# A Minibinder at the Surface of an Inhibitor I9 Domain

The target was an inhibitor I9 domain-containing protein from Panaeolus cyanescens: MDTSSTNNTSPVLTINKAENPTGEHIIAVKKDANLEDVIKLAKDPKSVTRLDIIHAFCGTFDKETLDKFLSHPDVRRVSEDGFMDD

The starting design was a 93-residue minibinder: DNIRINLMEFIIIEGAEEILEAKSKEEAKRLVREIIENLLEKAGVDPEILAEFYEKAMRAIEKEDFKKAAKVLLEILKEANYRNRFRKLFLLQ

Co-folded model of the target and the binder:
């Protein structure tokens, strides 16, 4: 749990993998940041599904866009979404 | 069948944390309602599962027991996994 480095603590984010990927990713934004500012980095911001309650959104993103999310200071997590079975 | 499991887990875990921080019954009830709507409409969780947990969470909020409401929502993960295990058992036959 707290095995993450606490010294030099800006970890390079990696994408959390899913076992049975849907093809979508879940982008979680820091609670003190503006969700819209991150959504605007998507090539089609209108196509994302907002999860306002948890300060996140999901959608289909190409590698260029995912790399932007992974390096963005307001993004706290990037995860693949997966199906429960198969 | 096709529950989006990572989305379900994310909504439930993060949503439960929001309920624990709620400042009022009204806020907590709104959070539960939105969590359940997202689980149904976005993650694909079976409404029969959700109805029981919604009622339990709302009863807990009425008693101002936000910890219990959060725990009730976390039990949705357990119930979804249980039903998936039963489905796999039937497929082995």
């Amino acid at each position: 749990m707290d095995t993450s480095s606490t010294n030099n603590t800006s970890p390079v984010l990696t994408i959390n993998k899913a076992e049975n990927p849907t093809g979508e990713h879940i982008i979680a934004v820091k609670k003190d940041a503006n969700l819209e500012d991150v959504i605007k980095l998507a090539k089609d911001p209108k196509s994302v599904t907002r999860l306002d309650i948890i300060h996140a959104f999901c959608g289909t993103f190409d590698k260029e866009t995912l790399d932007k999310f992974l390096s963005h200071p307001d993004v706290r997590r990037v995860s693949e979404d997966g199906f429960m079975d198969d | 069948d096709n529950i989006r499991i990572n989305l379900m887990e994310f909504i439930i875990i993060e949503g439960a944390e929001e309920i624990l921080e709620a400042k009022s019954k009204e806020e907590a009830k709104r959070l539960v309602r939105e969590i359940i709507e997202n689980l149904l409409e976005k993650a694909g969780v079976d409404p029969e599962i959700l109805a029981e947990f919604y009622e339990k969470a709302m009863r807990a909020i009425e008693k101002e027991d936000f910890k219990k409401a959060a725990k009730v929502l976390l039990e949705i993960l357990k119930e979804a996994n249980y039903r998936n295990r039963f489905r796999k058992l039937f497929l082995l036959q």

The site combined strands and loops. Binder residues 3 to 7 ran along the target's C-terminal loop, hydrogen bonding with target D81, G82 and M84. The binder's first helix covered a nonpolar patch around target I26, A28 and I54, its second helix met target I53 and T49, and several salt bridges completed the interface. Below, target residues are labelled as such, and all others belong to the binder.

Every structure and outcome here was computed, and none was measured in an experiment. Each mutant was made from, and compared with, the best design so far, and its replacements were kept only where stated.

## R4->F/F10->I/I35->V

R4 had formed salt bridges with target E24 and D81, F10 had covered target I26, A28, I54 and R77, and I35 had touched target I53. Predicted binding was greatly reduced, and no reliable complex emerged. Losing both the charge pairs and the broad ring at position 10 was a plausible cause.

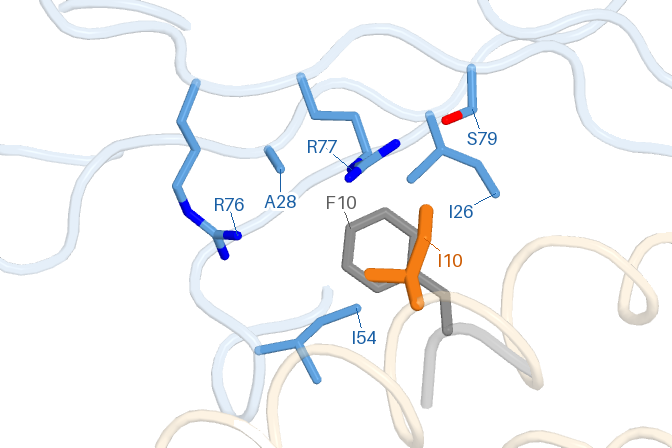
F10->I is shown near target I26, A28, I54 and R77, with the old side chain gray, the new one orange and target residues blue. These views use one predicted model apiece and draw its polar contacts as dashes; the description keeps to bonds found in a majority of the models.

## I5->V/I35->V/E64->G

I5 had rested against target M84 and I35 against target I53, while E64 lay in a loop with no lasting target contact. Predicted affinity fell. V5 kept the backbone hydrogen bond to target G82 and met target F83 and M84, but V35 hardly reached target I53. That thinner contact, or a loop loosened by glycine, may have been responsible.

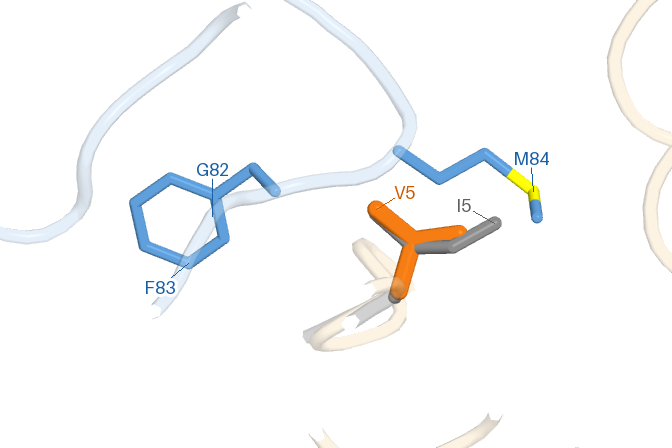
I5->V is shown beside target G82, F83 and M84.

## F10->G/E18->Q/L31->F

This mutant removed the F10 ring from the nonpolar patch, neutralized E18, which had paired with target K31, and enlarged L31 beside target I53. It was predicted to destabilize the complex. F31 still met target I53, but G10 and Q18 only grazed the surface, and L7 lost its hydrogen bond to target D81. Uncovering the patch probably contributed, as might glycine's poor fit to a helix.

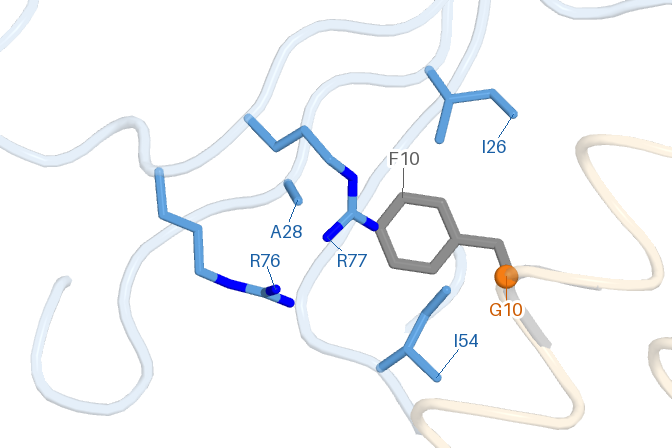
F10->G appears opposite target I26, A28 and I54.

## N2->E/N6->W/K88->L

N6 had lain against target D81 and hydrogen bonded to the backbone of target G82, whereas N2 and K88 had only brushed target F83 and D85, respectively. Predicted affinity fell steeply, and the binder could not be placed with confidence. Tryptophan may have been too bulky for a position where a small polar group met the target backbone.

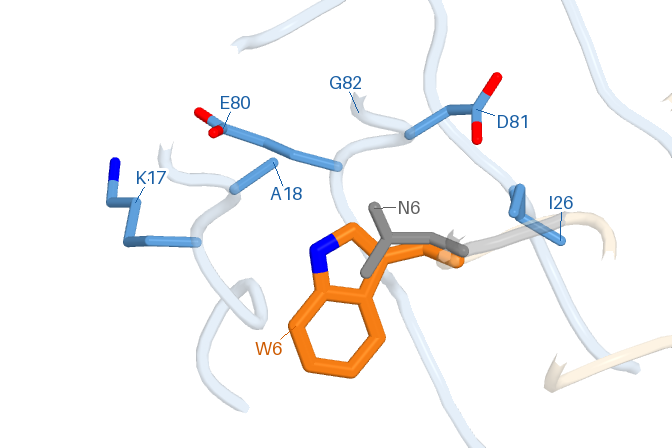
N6->W is drawn with target A18, E80, D81 and G82.

## I3->T/I35->W

I3 had held target M84 through both packing and a backbone hydrogen bond, and I35 had adjoined target I53. Predicted binding was sharply reduced. No dependable structure was available to show why, though threonine offered less nonpolar surface and tryptophan could have crowded the second helix.

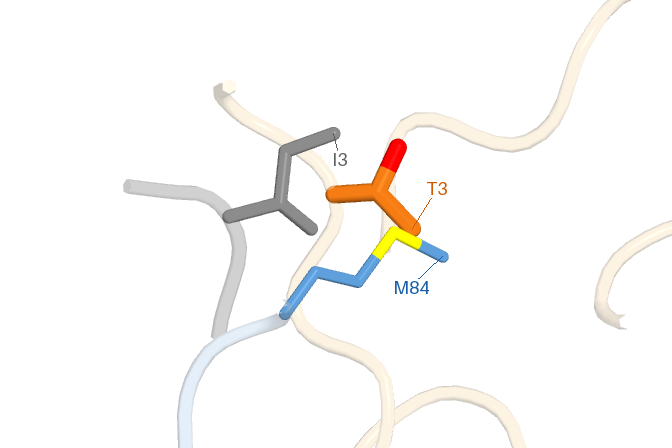
I3->T is shown next to target M84.

## I5->V/L7->V/L31->I

Three aliphatic residues changed: I5 at target M84, L7 at target I26 and L51, and L31 at target I53. The result was a large fall in predicted affinity. The backbone hydrogen bonds survived and K42 gained contact with target L51, but V7 no longer reached that residue and I31 only skimmed target I53. Beta-branched side chains may have reproduced neither leucine's reach nor its ease in a helix.

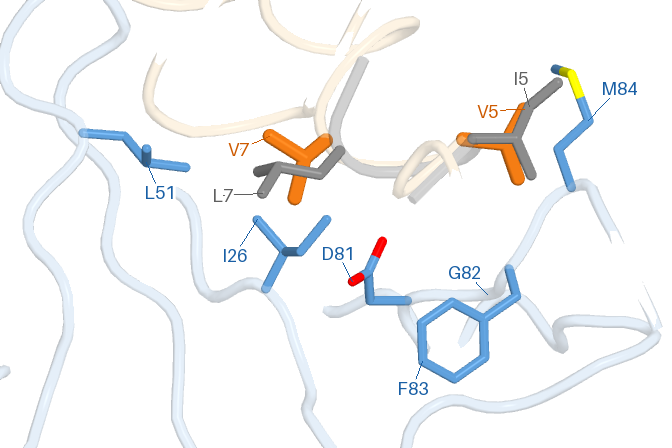
I5->V and L7->V appear with target I26, L51, D81 and M84.

## L7->W/E18->W/N84->I

L7 had contacted target I26 and L51, E18 had paired with target K31, and N84, in the fourth helix, had touched target M84. The replacements were predicted to destabilize the complex severely, leaving its arrangement uncertain. An indole at position 7 may not have fitted the space leucine occupied.

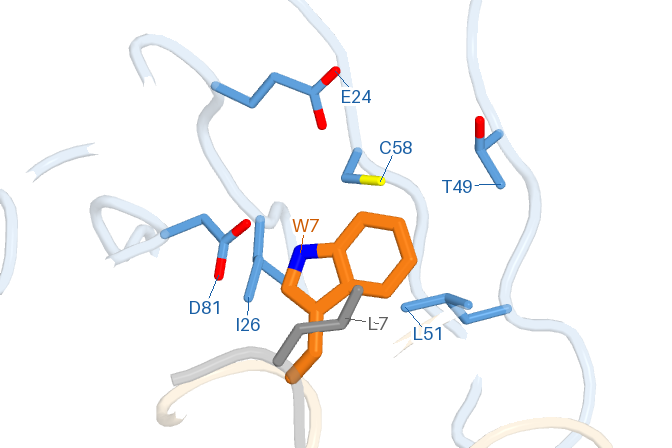
L7->W is shown among target I26, L51, C58 and D81.

## I5->V/E18->V

Valine replaced both I5, beside target M84, and E18, the salt-bridge partner of target K31. Predicted binding was improved, and both replacements were carried forward. V5 kept its backbone hydrogen bond and touched target F83 as well as M84. V18 gave up the bridge for a glancing contact with target I53, and L7 drew away from target L51.

The bridge was evidently dispensable, perhaps because exposed charge pairs compete with water. Since I5->V had also appeared in two poorer mutants, neither valine could be credited alone.

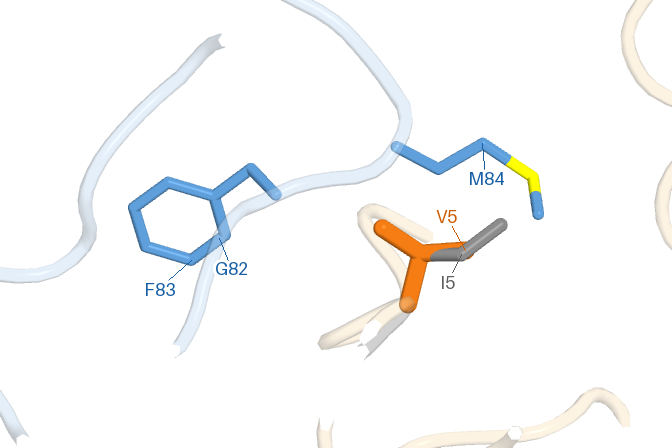
I5->V is drawn against target G82, F83 and M84.

## N2->L/L31->A/K42->H

In the new best design, N2 had touched target F83 and hydrogen bonded to the backbone of target D85. L31 had met target I53, and K42 had touched target T49 while bonding to the backbone of target R50. Predicted affinity rose, and all three replacements were kept.

L2 made no lasting contact, while A31 and H42 stayed against target I53 and T49, respectively. Elsewhere, V18 settled onto target I53, K88 formed a salt bridge with target D85, and F10 left target R77. The gain may have come from a small shift in how the binder sat, since the replaced residues gained no partners themselves.

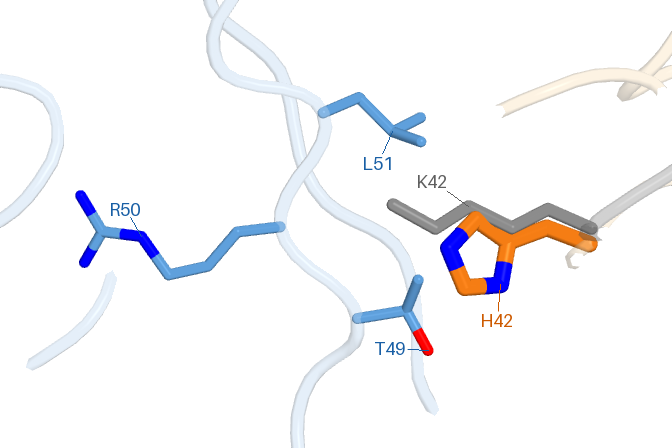
K42->H is shown near target T49, R50 and L51.

## G15->W/H42->Y

G15, in the first helix, had lain just within reach of target I54, and H42 had rested on target T49. Predicted binding was greatly reduced, with no trustworthy placement of the binder. Glycine may have allowed a close approach that tryptophan blocked, although tyrosine could also have contributed.

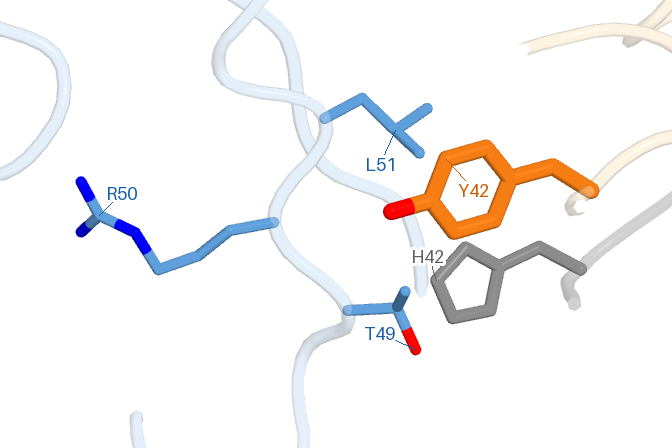
H42->Y appears beside target T49, R50 and L51.

## N6->D/R30->Y

N6 had contacted target D81 and G82, while R30 had lacked a steady partner on the target. Predicted binding was essentially unchanged. D6 preserved the hydrogen bond but brought a negative charge near target D81. Y30 reached target I53, and F10 regained target R77, so added packing may have offset the repulsion.

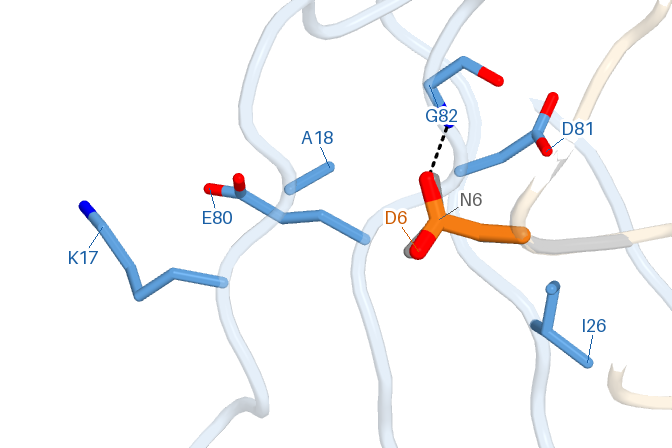
N6->D is shown with target K17, E80, D81 and G82.

## L7->N/A31->M/N81->F

L7 had by now nestled against target I26 and C58, A31 had touched target I53, and N81 had grazed target M84. Predicted affinity dropped sharply, and no convincing complex formed in the model. A polar amide on the nonpolar patch was a likely liability, because burying it would cost hydrogen bonds to water.

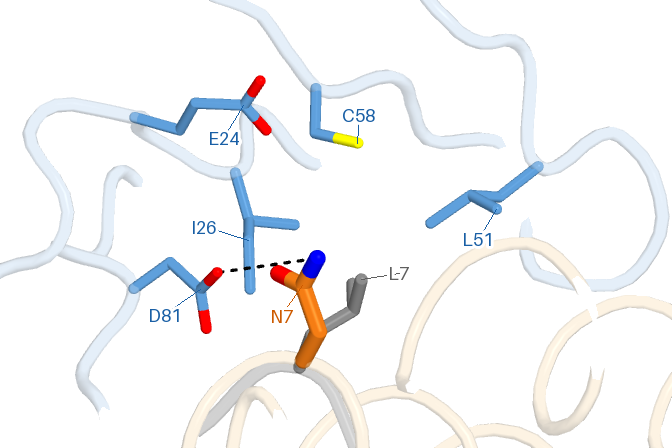
L7->N is drawn near target I26, L51 and C58.

## L7->F/F10->N/N84->F

L7 had met target I26 and C58, F10 had spanned target I26, A28, I54 and A56, and N84 had touched target M84. This combination was predicted to destabilize the complex. F7 traded target I26 for target L51. N10 hydrogen bonded to target R77 but retained only target I26 from the patch. F84 added contact with target D85 and E14 paired with target R77, while K88 lost its bridge and N38 left target L51. The new polar contacts apparently did not repay the lost nonpolar cover.

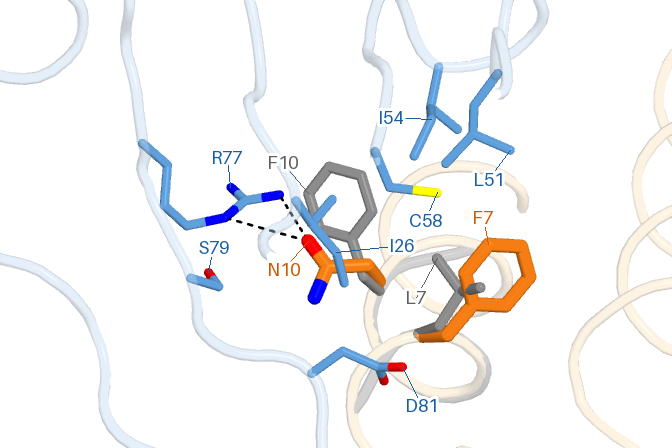
F10->N and L7->F appear with target I26, L51, C58 and R77.

## I3->T/R4->K/E14->Q

I3 had lain against target M84, R4 had bridged target E24 and D81, and E14 had paired with target R76. Predicted binding was much reduced. T3 kept the contacts of I3, but K4 bridged only to target E24 and left target F83, and Q14 made a neutral hydrogen bond to target R76. Weaker charge pairing was a likely reason, as lysine spans two carboxylates less readily than arginine.

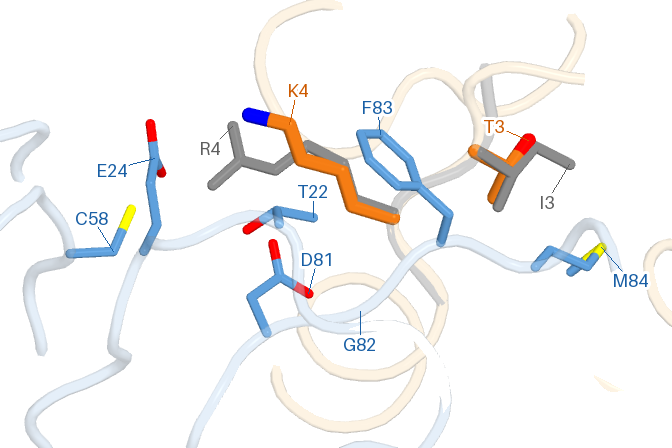
R4->K and I3->T are shown with target E24, D81, F83 and M84.

## D1->S/I3->L

D1 had made no persistent target contact, and I3 had engaged target M84. The replacements left predicted affinity about where it was. S1 remained free, and L3 kept both the packing and the backbone hydrogen bond, suggesting that an equally large nonpolar side chain could serve there.

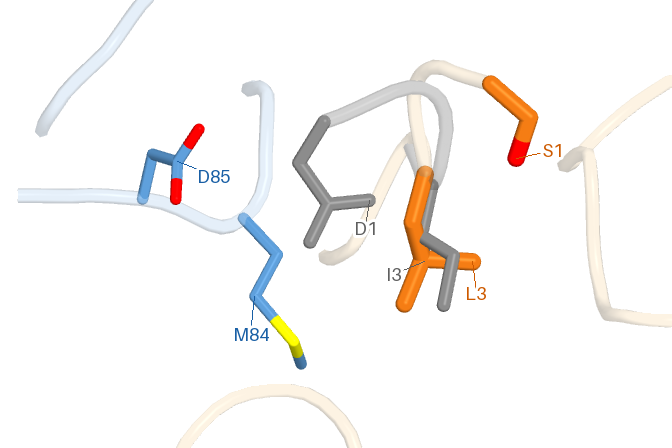
I3->L and D1->S are drawn with target M84 and D85.

## I3->V/V18->M

I3, at target M84, was shortened, and V18, at target I53, was lengthened. The pair was predicted to destabilize the complex strongly. Both residues kept their partners, so their own contacts did not explain the loss. H42 gained target L51, but A31, N38 and K88 lost their contacts with target I53, L51 and D85, respectively, hinting that the binder had shifted.

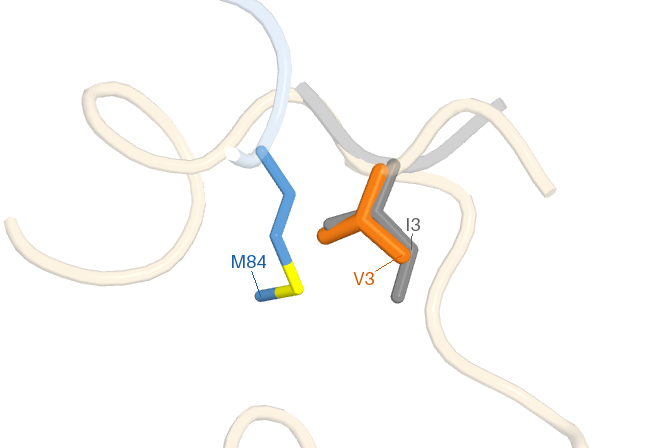
I3->V is shown beside target M84.

## I3->V/R4->Y/N6->I

I3 had bonded to target M84, R4 to target E24 and D81, and N6 to target G82. Predicted affinity fell a long way. The segment slipped by one residue: Y4 took over the backbone bond to target M84, and I6 took that of V5 to target G82. The position 4 salt bridges vanished, and N84 left target M84. The polar side chains of R4 and N6 may have helped set the original register.

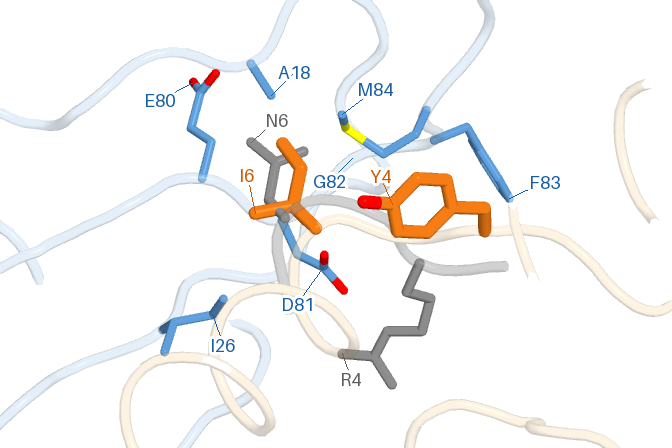
N6->I and R4->Y appear with target A18, D81, G82 and M84.

## The final design: N2->L/I5->V/E18->V/L31->A/K42->H

The best design overall carried five replacements, and its predicted binding was greatly improved over the start, with a confidently modelled interface.

Its sequence was: DLIRVNLMEFIIIEGAEVILEAKSKEEAKRAVREIIENLLEHAGVDPEILAEFYEKAMRAIEKEDFKKAAKVLLEILKEANYRNRFRKLFLLQ

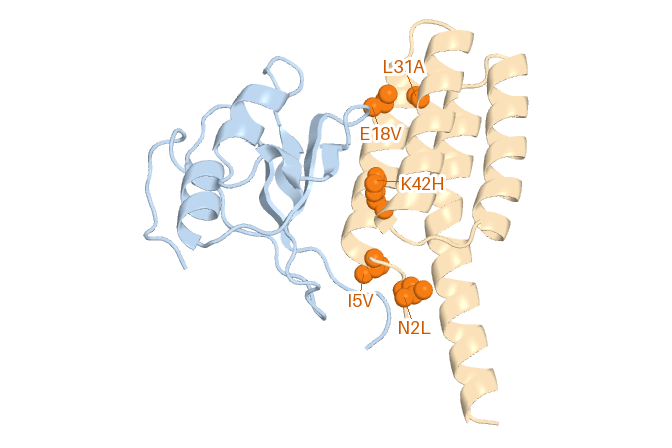
The final complex is shown with the target pale blue, the binder pale orange and the side chains that differ from the start as orange spheres.

## What the target wanted

The predictions favored a segment held in register along target D81 to M84 by backbone hydrogen bonds. It carried isoleucine or leucine at position 3, arginine at 4 to span target E24 and D81, valine at 5, and a small polar residue at 6. L7 and F10 covered the nonpolar patch around target I26, while E14 and K88 paired with target R76 and D85. Compact V18 and A31 suited target I53, with I11 and N38 against target L51 and H42 against target T49.

Because replacements always came in groups, these preferences remained inferences. The predictions disfavored mutants that shortened position 3, replaced R4, L7 or F10, or put tryptophan into the interface. They favored preserving those anchors and adjusting the surrounding fit, even at the cost of the salt bridge to target K31.